Side-chain replacements in a minibinder against human Mucin-6

The target was human Mucin-6 (MUC6), represented by this sequence: GHCSLEGGSFVTTFDARPYRFHGTCTYILLQSPQLPEDGALMAVYDKSGVSHSETSLVAVVYLSRQDKIVISQDEVVTNNGEAKWLPYKTRNITVFRQTSTHLQMATSFGLELVVQLRPIFQAYVTVGPQFRGQTRGLCGNFNGDTTDDFTTSMGIAEGTASLFVDSWRAGNCPAALERETDPCS

The starting minibinder had this sequence: DTLRKLARVLYWIAVVLMWEAERAFEAGNFEEAFRLAEEAGELIEYAIKLAEEAIKEGDTDPETEELLKEAEKLAKEVERFIAKVAEEL

Modelled complex:
């Protein structure tokens, strides 16, 4: 399964449903019982445009009981608040420079993250087949059906991306113009 | 610039830790909620110091002052949460 976070806050779910949103918050991309130690993958978005309320990806966070890994747009990788020299390895996770412009986080539990640092900060999430039907968050539920990929954190299938995305906020976030465009294809 | 960037990373980690702490509290795991909130508080205080240092060293980017305001707000929320959790311990 593949989920992508590309420029201008565009997302494509594991079921290939594309959408766009505008928000300045930390959002849950992926939760699953397949991630050890209550793991979750999160994305941080912030303002990026000089006009209108454009937002873009500024960091990706992998959070579990043992690790709090942040990969930021300024090419700094931290774990638990400490900057790390790459390649960086824990028991189950390796973060390394894949190319001059890409970093990769590889795991033993079927999650892979590739982060494009330049020219635009983008992220590509890959999960193994064991995740099928067992994911939640902005990347959707990976059940082969796009009609319910906009399932909120309360389990409600919504017809619009804005309500779905808003439900996946993690923490208190600054006010933003989160409803100024509908998703379109 | 470097100080602002590190402060922002610490702020993001603190936000995530508080999200976890709130989930632990809702599940009745009060010792874990307390531990997570204390860790968040330590990181946010460090983020505040870094943002203040950046401004002191001449960082005039409006993002730095916005971060400081956000971090101070979160620090107060963390303190209130810790007090709430402590009542359950």
């Amino acid at each position: 399964g593949h989920c992508s976070l590309e420029g201008g806050s565009f997302v494509t779910t594991f079921d290939a449903r594309p959408y766009r949103f505008h928000g300045t918050c930390t959002y849950i991309l992926l939760q699953s019982p397949q991630l050890p130690e209550d793991g979750a993958l999160m994305a941080v978005y912030d303002k990026s445009g000089v006009s209108h309320s454009e937002t873009s990806l500024v960091a990706v966070v992998y959070l579990s009981r043992q690790d709090k890994i942040v990969i930021s747009q300024d090419e700094v990788v931290t774990n638990n608040g400490e900057a790390k020299w790459l390649p960086y390895k824990t028991r189950n996770i390796t973060v390394f420079r894949q190319t001059s412009t890409h970093l990769q986080m590889a795991t033993s539990f079927g999650l892979e993250l590739v982060v494009q640092l330049r020219p635009i900060f983008q992220a590509y999430v890959t999960v193994g087949p064991q995740f099928r039907g067992q994911t939640r968050g902005l990347c959707g539920n990976f059940n082969g059906d796009t009609t319910d990929d906009f399932t909120t954190s309360m389990g409600i299938a919504e017809g619009t991306a804005s309500l779905f995305v808003d439900s996946w906020r993690a923490g208190n976030c600054p006010a933003a113009l989160e409803r100024e465009t509908d998703p379109c294809s | 610039d470097t100080l602002r960037k590190l402060a922002r990373v610490l702020y993001w980690i603190a936000v995530v830790l508080m999200w976890e702490a709130e989930r632990a509290f809702e599940a009745g795991n009060f010792e874990e909620a307390f531990r997570l909130a204390e860790e968040a508080g330590e990181l946010i205080e460090y983020a505040i110091k870094l943002a203040e240092e950046a401004i002191k060293e001449g960082d005039t980017d409006p993002e730095t002052e916005e971060l400081l305001k956000e971090a101070e707000k979160l620090a107060k929320e963390v303190e209130r949460f810790i007090a709430k959790v402590a009542e359950e311990l």

All structures and effects on binding were computed, not measured.

The first trial changed binder lysine 49 to glutamate, and the predicted complex was about as tight as with the starting design. Neither residue, on helix 2, made steady contact with the target. The pose shifted, exchanging some helix 1 contacts for others, and the starting design remained the baseline.

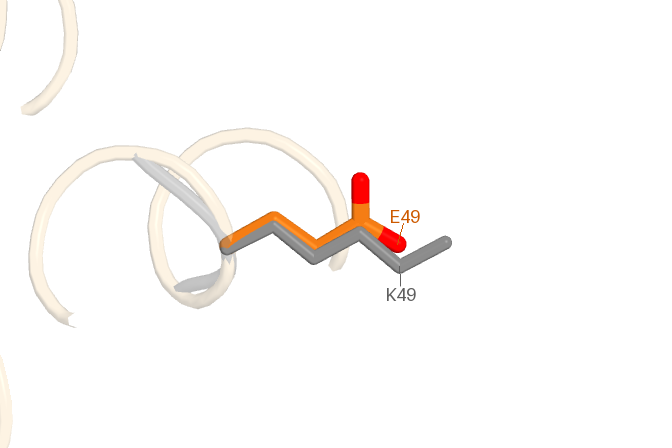
Lysine 49 (gray) to glutamate (orange), with the old binder laid onto the new pose and no target residue, otherwise blue, near enough to draw. Each close-up shows one of several predicted models, with close polar atoms joined by dashes; the description keeps to bonds found in a majority of the models.

The predicted effect of changing binder tyrosine 46 to arginine was a large improvement. Tyr46, on helix 2, had lacked a steady partner, whereas Arg46 lay against target Gly81, hydrogen-bonded to its backbone and formed a salt bridge with target Glu82. A long, positively charged donor plausibly suited this acidic loop. The pose also shifted, bringing binder Ile13 and Glu39 against target Lys68 and binder Val16 against target Thr26. This design became the baseline.

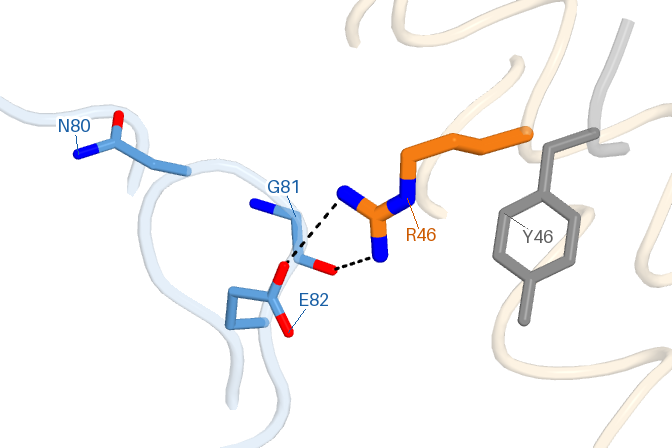
Tyrosine 46 to arginine, beside target Asn80, Gly81 and Glu82.

Carrying isoleucine 13 to leucine, arginine 46 to tyrosine and leucine 50 to phenylalanine, the binder was expected to bind much as the baseline did. On helix 1, Ile13 had rested on target Lys68 and Val70, while Leu13 only grazed these and Gly81. Binder Tyr46 gave up the arginine's bonds, and position 50 still had no steady contact. The contacts did not explain why these losses cost so little. The baseline was unchanged.

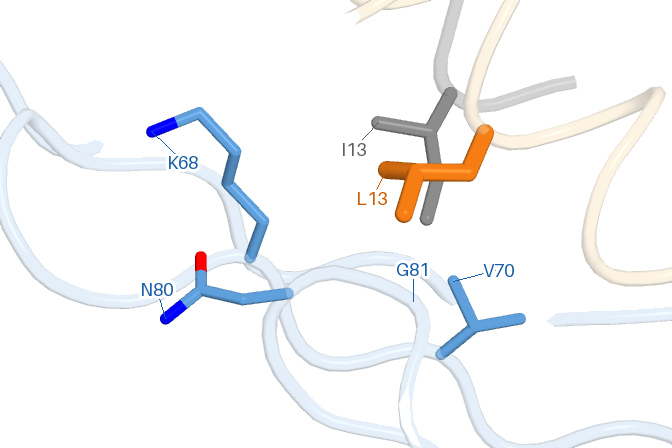
Isoleucine 13 to leucine, with target Lys68, Val70, Asn80 and Gly81.

With isoleucine 13 to leucine and arginine 46 to phenylalanine in the binder, the modelled complex was far tighter than with the baseline. Leu13 kept target Lys68 but not Val70, Phe46 had no lasting partner, and binder Val9 gained target Val76. That added hydrophobic contact may have helped, but it hardly accounted for so large a gain, and neither replacement could be credited alone. Both entered the baseline.

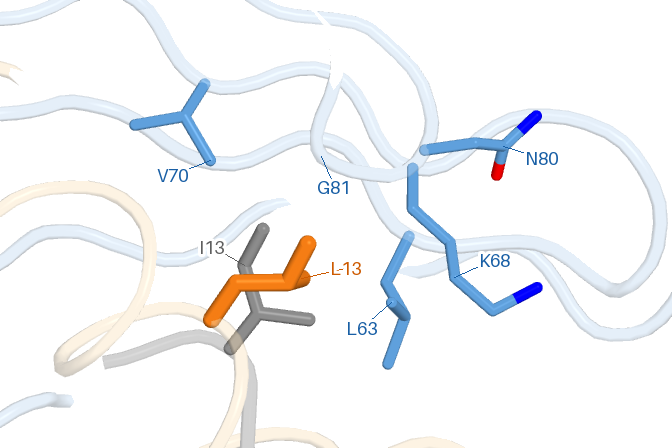
Isoleucine 13 to leucine, among target Leu63, Lys68, Val70, Asn80 and Gly81.

The computed effect of phenylalanine 46 to tyrosine with leucine 50 to tryptophan was a large reduction in binding. Both binder positions, previously free, now reached the target: Tyr46 met Gly81 and Glu82, and Trp50 hydrogen-bonded to the Gly81 backbone. However, the pose moved. Although the start of helix 1 gained contacts, binder Val9 lost target Val76 and Thr78, binder Trp12 lost target Val58, and binder Asp1 approached the like-charged target Asp74. The bulky tryptophan may have levered helix 1 out of place. Neither replacement was kept.

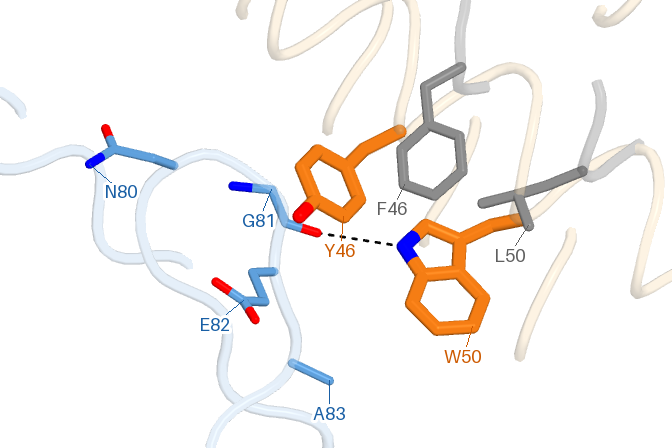
Phenylalanine 46 to tyrosine and leucine 50 to tryptophan, by target Asn80, Gly81, Glu82 and Ala83.

Carrying arginine 23 to lysine and phenylalanine 46 to tyrosine, the binder was predicted to be slightly stronger than the baseline. Position 23, on helix 1, had no steady contact either way, and Tyr46 merely brushed target Gly81, so the small gain had no clear structural cause. The tolerance of tyrosine here did suggest that aromatic residues at binder position 50 had been a burden in the earlier trials. Both replacements were carried forward.

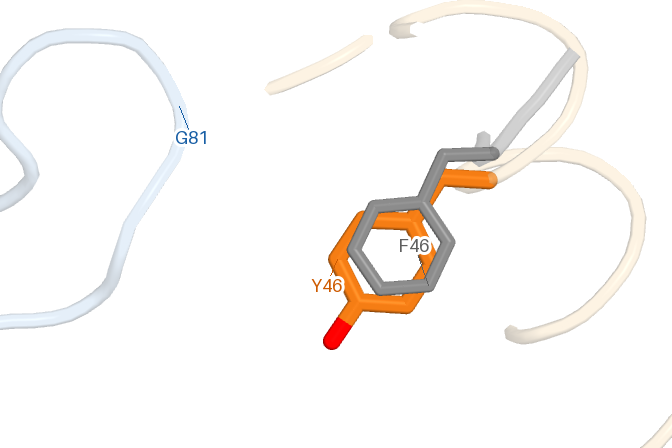
Phenylalanine 46 to tyrosine, near target Gly81.

The complex with the binder bearing valine 16 to methionine and lysine 23 to arginine was predicted to be far looser than with the baseline. Val16 had sat against Thr26, Met42 and Leu63 on the target's strands. Met16 kept these and reached target Val61, while Arg23 stayed free. Binder Arg8 gained a salt bridge with target Asp74, but binder Glu20 lost target Leu63. The longer methionine probably crowded a site that valine already filled. The baseline stood.

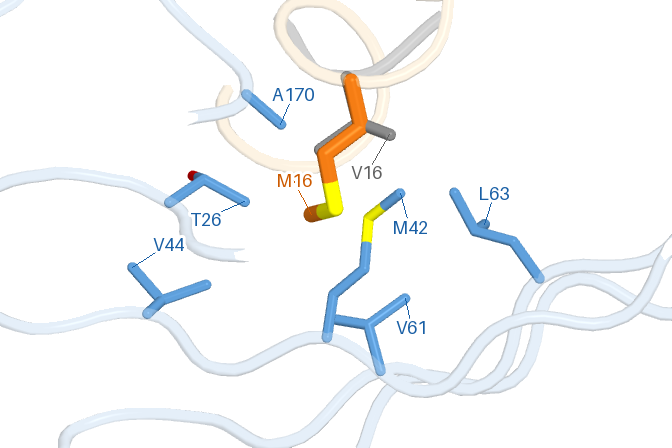
Valine 16 to methionine, among target Thr26, Met42, Val44, Val61, Leu63 and Ala170.

Together, threonine 2 to arginine, valine 15 to serine and lysine 23 to arginine caused a large reduction in predicted binding. Binder position 2, formerly unpaired, made a salt bridge with target Glu75. Ser15 hydrogen-bonded to the backbone of target Asn172, where valine had only skimmed Gly171, and binder Lys5 paired with target Asp74. Meanwhile, binder Val9 exchanged target Val76 and Thr78 for Val77, and binder Leu13 left target Lys68. The new polar bonds apparently could not repay the disturbed packing, and the variant was dropped.

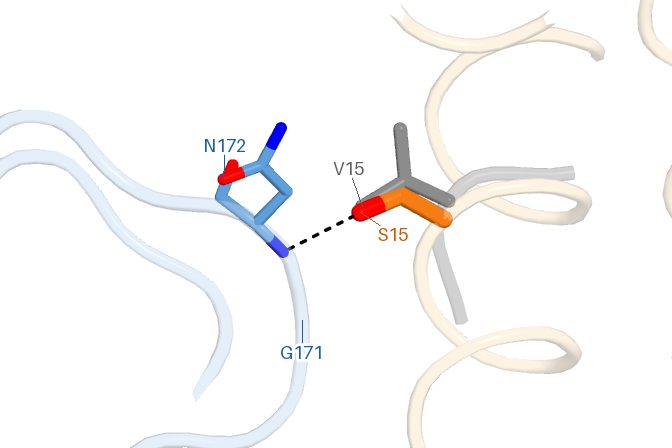
Valine 15 to serine, beside target Gly171 and Asn172.

Carrying leucine 13 to phenylalanine and lysine 23 to arginine, the binder was expected to be far weaker than the baseline. Phe13 retained the leucine's contact with target Lys68 and extended to Asn80 and Gly81, while Arg23 again had no partner. Yet binder Val16 lost target Thr26, and binder Glu39 lost target Lys68. The ring may have acted as a wedge, adding local contacts at the expense of the wider fit. Neither replacement was retained.

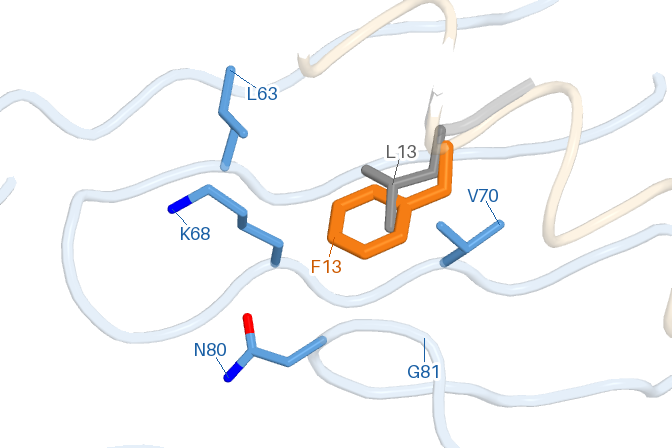
Leucine 13 to phenylalanine, with target Leu63, Lys68, Val70, Asn80 and Gly81.

With valine 15 to isoleucine and lysine 23 to arginine in the binder, the modelled complex was about as tight as with the baseline, which stayed in place. Like valine, Ile15 made only glancing contact with target Gly171, now also with Asn172, as befitted a position at the rim. Arg23 remained unengaged, and its presence in a neutral variant suggested that the preceding large losses had come mainly from the accompanying replacements.

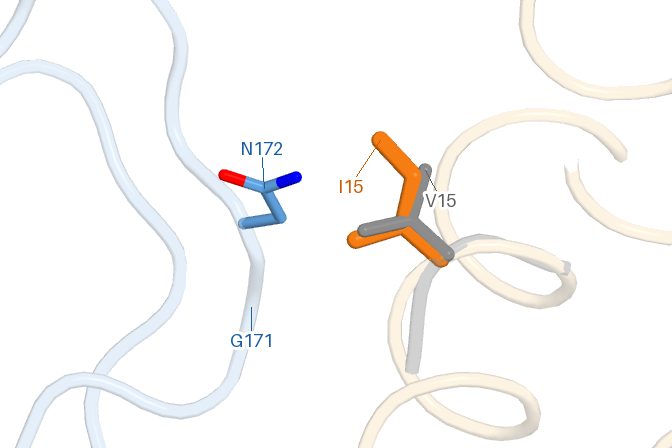
Valine 15 to isoleucine, beside target Gly171 and Asn172.

The predicted effect of threonine 2 to leucine with lysine 23 to arginine was neutral. Binder Thr2 had made no steady contact, Leu2 scarcely reached target Val76, and Arg23 added nothing. The tip of helix 1 seemed too peripheral to bury a larger hydrophobic group usefully, and the baseline was retained.

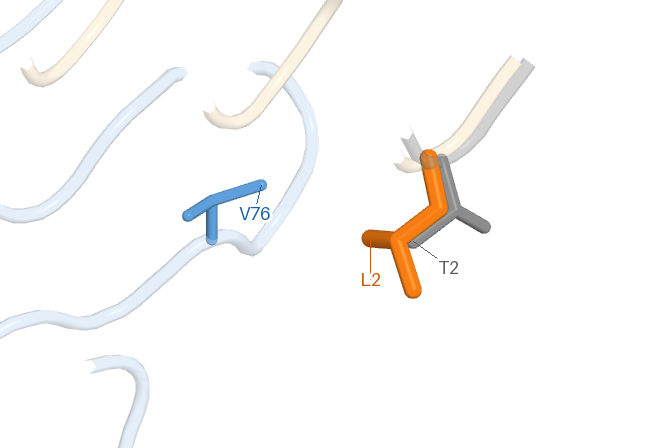
Threonine 2 to leucine, near target Val76.

Carrying aspartate 1 to serine, glutamate 42 to lysine and tyrosine 46 to arginine, the binder was predicted to be stronger than the baseline. In place of the tyrosine's faint touch, Arg46 restored the hydrogen bond to the backbone of target Gly81 and the salt bridge with Glu82. Binder positions 1 and 42 had no steady contact before or after, although removing their negative charges might have eased the approach to acidic target loops. The arginine offered the most visible explanation, but its share was not isolated. All three replacements joined the baseline.

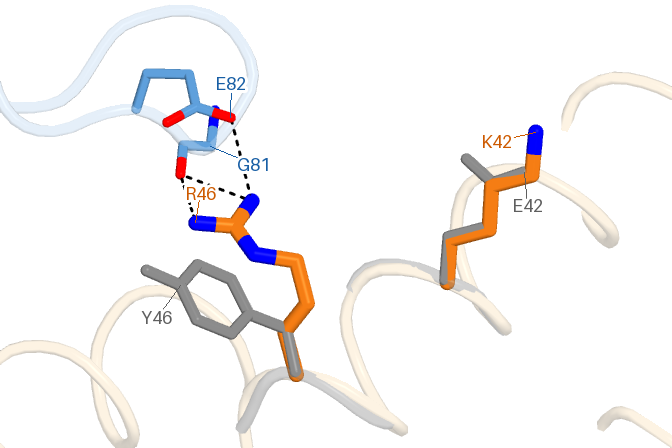
Tyrosine 46 to arginine and glutamate 42 to lysine, with target Gly81 and Glu82.

The complex with the binder bearing leucine 10 to threonine and leucine 17 to serine was computed to be far looser than with the baseline. These helix 1 leucines had leaned on target Gly81 and Lys68, respectively. Thr10 hardly reached Gly81, and Ser17 hydrogen-bonded to Lys68 instead of covering it. Binder Leu13 and Trp19 gained contacts, but Val16 lost target Thr26 and Arg46 lost its bonds to the target loop. The short polar side chains probably removed support that had held both helices in position. The variant was set aside.

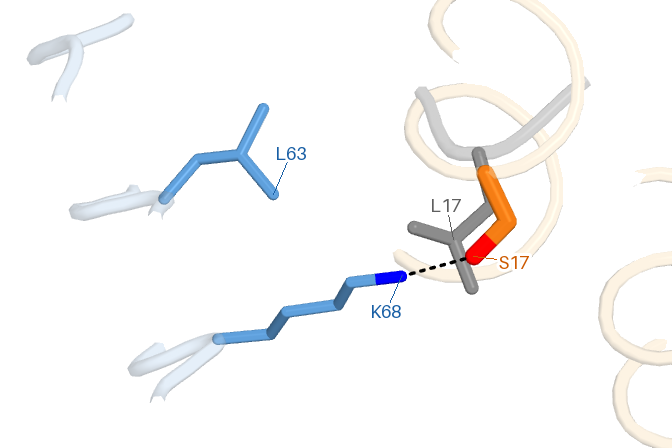
Leucine 17 to serine, beside target Leu63 and Lys68.

The effect of valine 9 to tyrosine with arginine 46 to tyrosine was a large reduction in predicted binding. No reliable pose emerged, so the new contacts could not be described. Binder Val9 had nestled among target Val70, Val76 and Thr78. Because Tyr46 had been tolerated earlier, an oversized ring at position 9 was the likelier cause, perhaps compounded by losing the arginine's bonds. The baseline was kept.

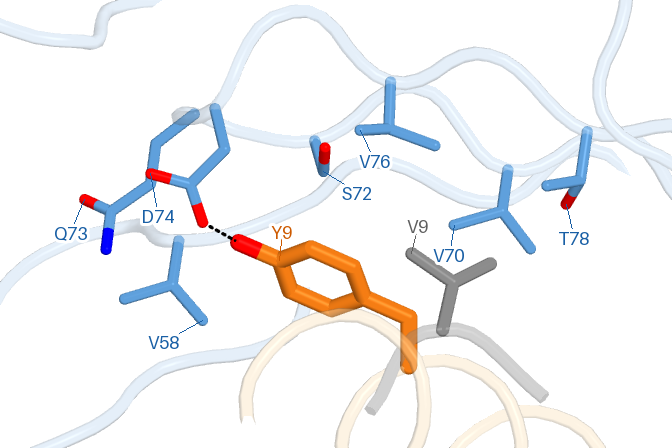
Valine 9 to tyrosine, with nearby target residues including Val70, Ser72, Asp74, Val76 and Thr78.

The best design came from the twelfth trial and was predicted to bind far better than the start, with a confidently modelled interface. It carried aspartate 1 to serine, isoleucine 13 to leucine, arginine 23 to lysine, glutamate 42 to lysine and tyrosine 46 to arginine.

Its sequence was: STLRKLARVLYWLAVVLMWEAEKAFEAGNFEEAFRLAEEAGKLIERAIKLAEEAIKEGDTDPETEELLKEAEKLAKEVERFIAKVAEEL

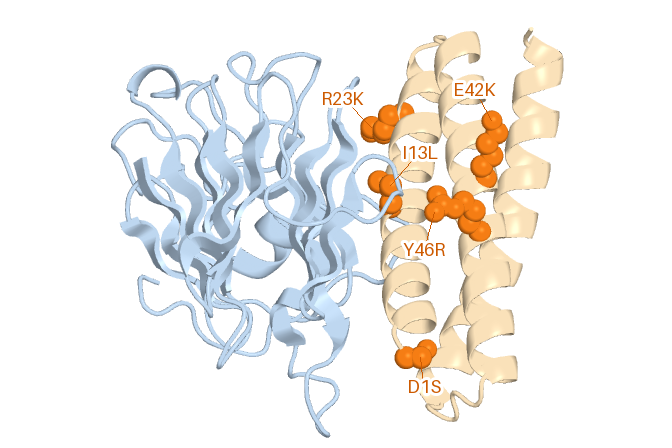
The whole final complex, with the target pale blue, the binder pale orange and side chains that differ from the start as orange spheres.

Overall, the predictions favored a closely fitted, largely hydrophobic helix 1 lying across the target's strands. Compact valines suited binder position 9, against target Val70, Val76 and Thr78, and position 16, against target Thr26, Met42 and Leu63. Leucines suited position 10, against target Gly81, and positions 13 and 17, against target Lys68. Binder Trp12 covered target Val44, Val58 and Ala59, binder Trp19 covered target Ile28, Ala170 and Gly171, and binder Lys5 and Glu20 met target Asp74 and Leu63, although these four positions were never varied. On helix 2, Arg46 complemented target Gly81 and Glu82, though designs with Leu13 also fared well with phenylalanine or tyrosine there. The predictions disfavored variants with bulkier residues at binder positions 9, 13 or 16, tryptophan at 50, or small polar residues at 10 and 17, and they did not reward new polar bonds gained at the expense of helix 1 packing.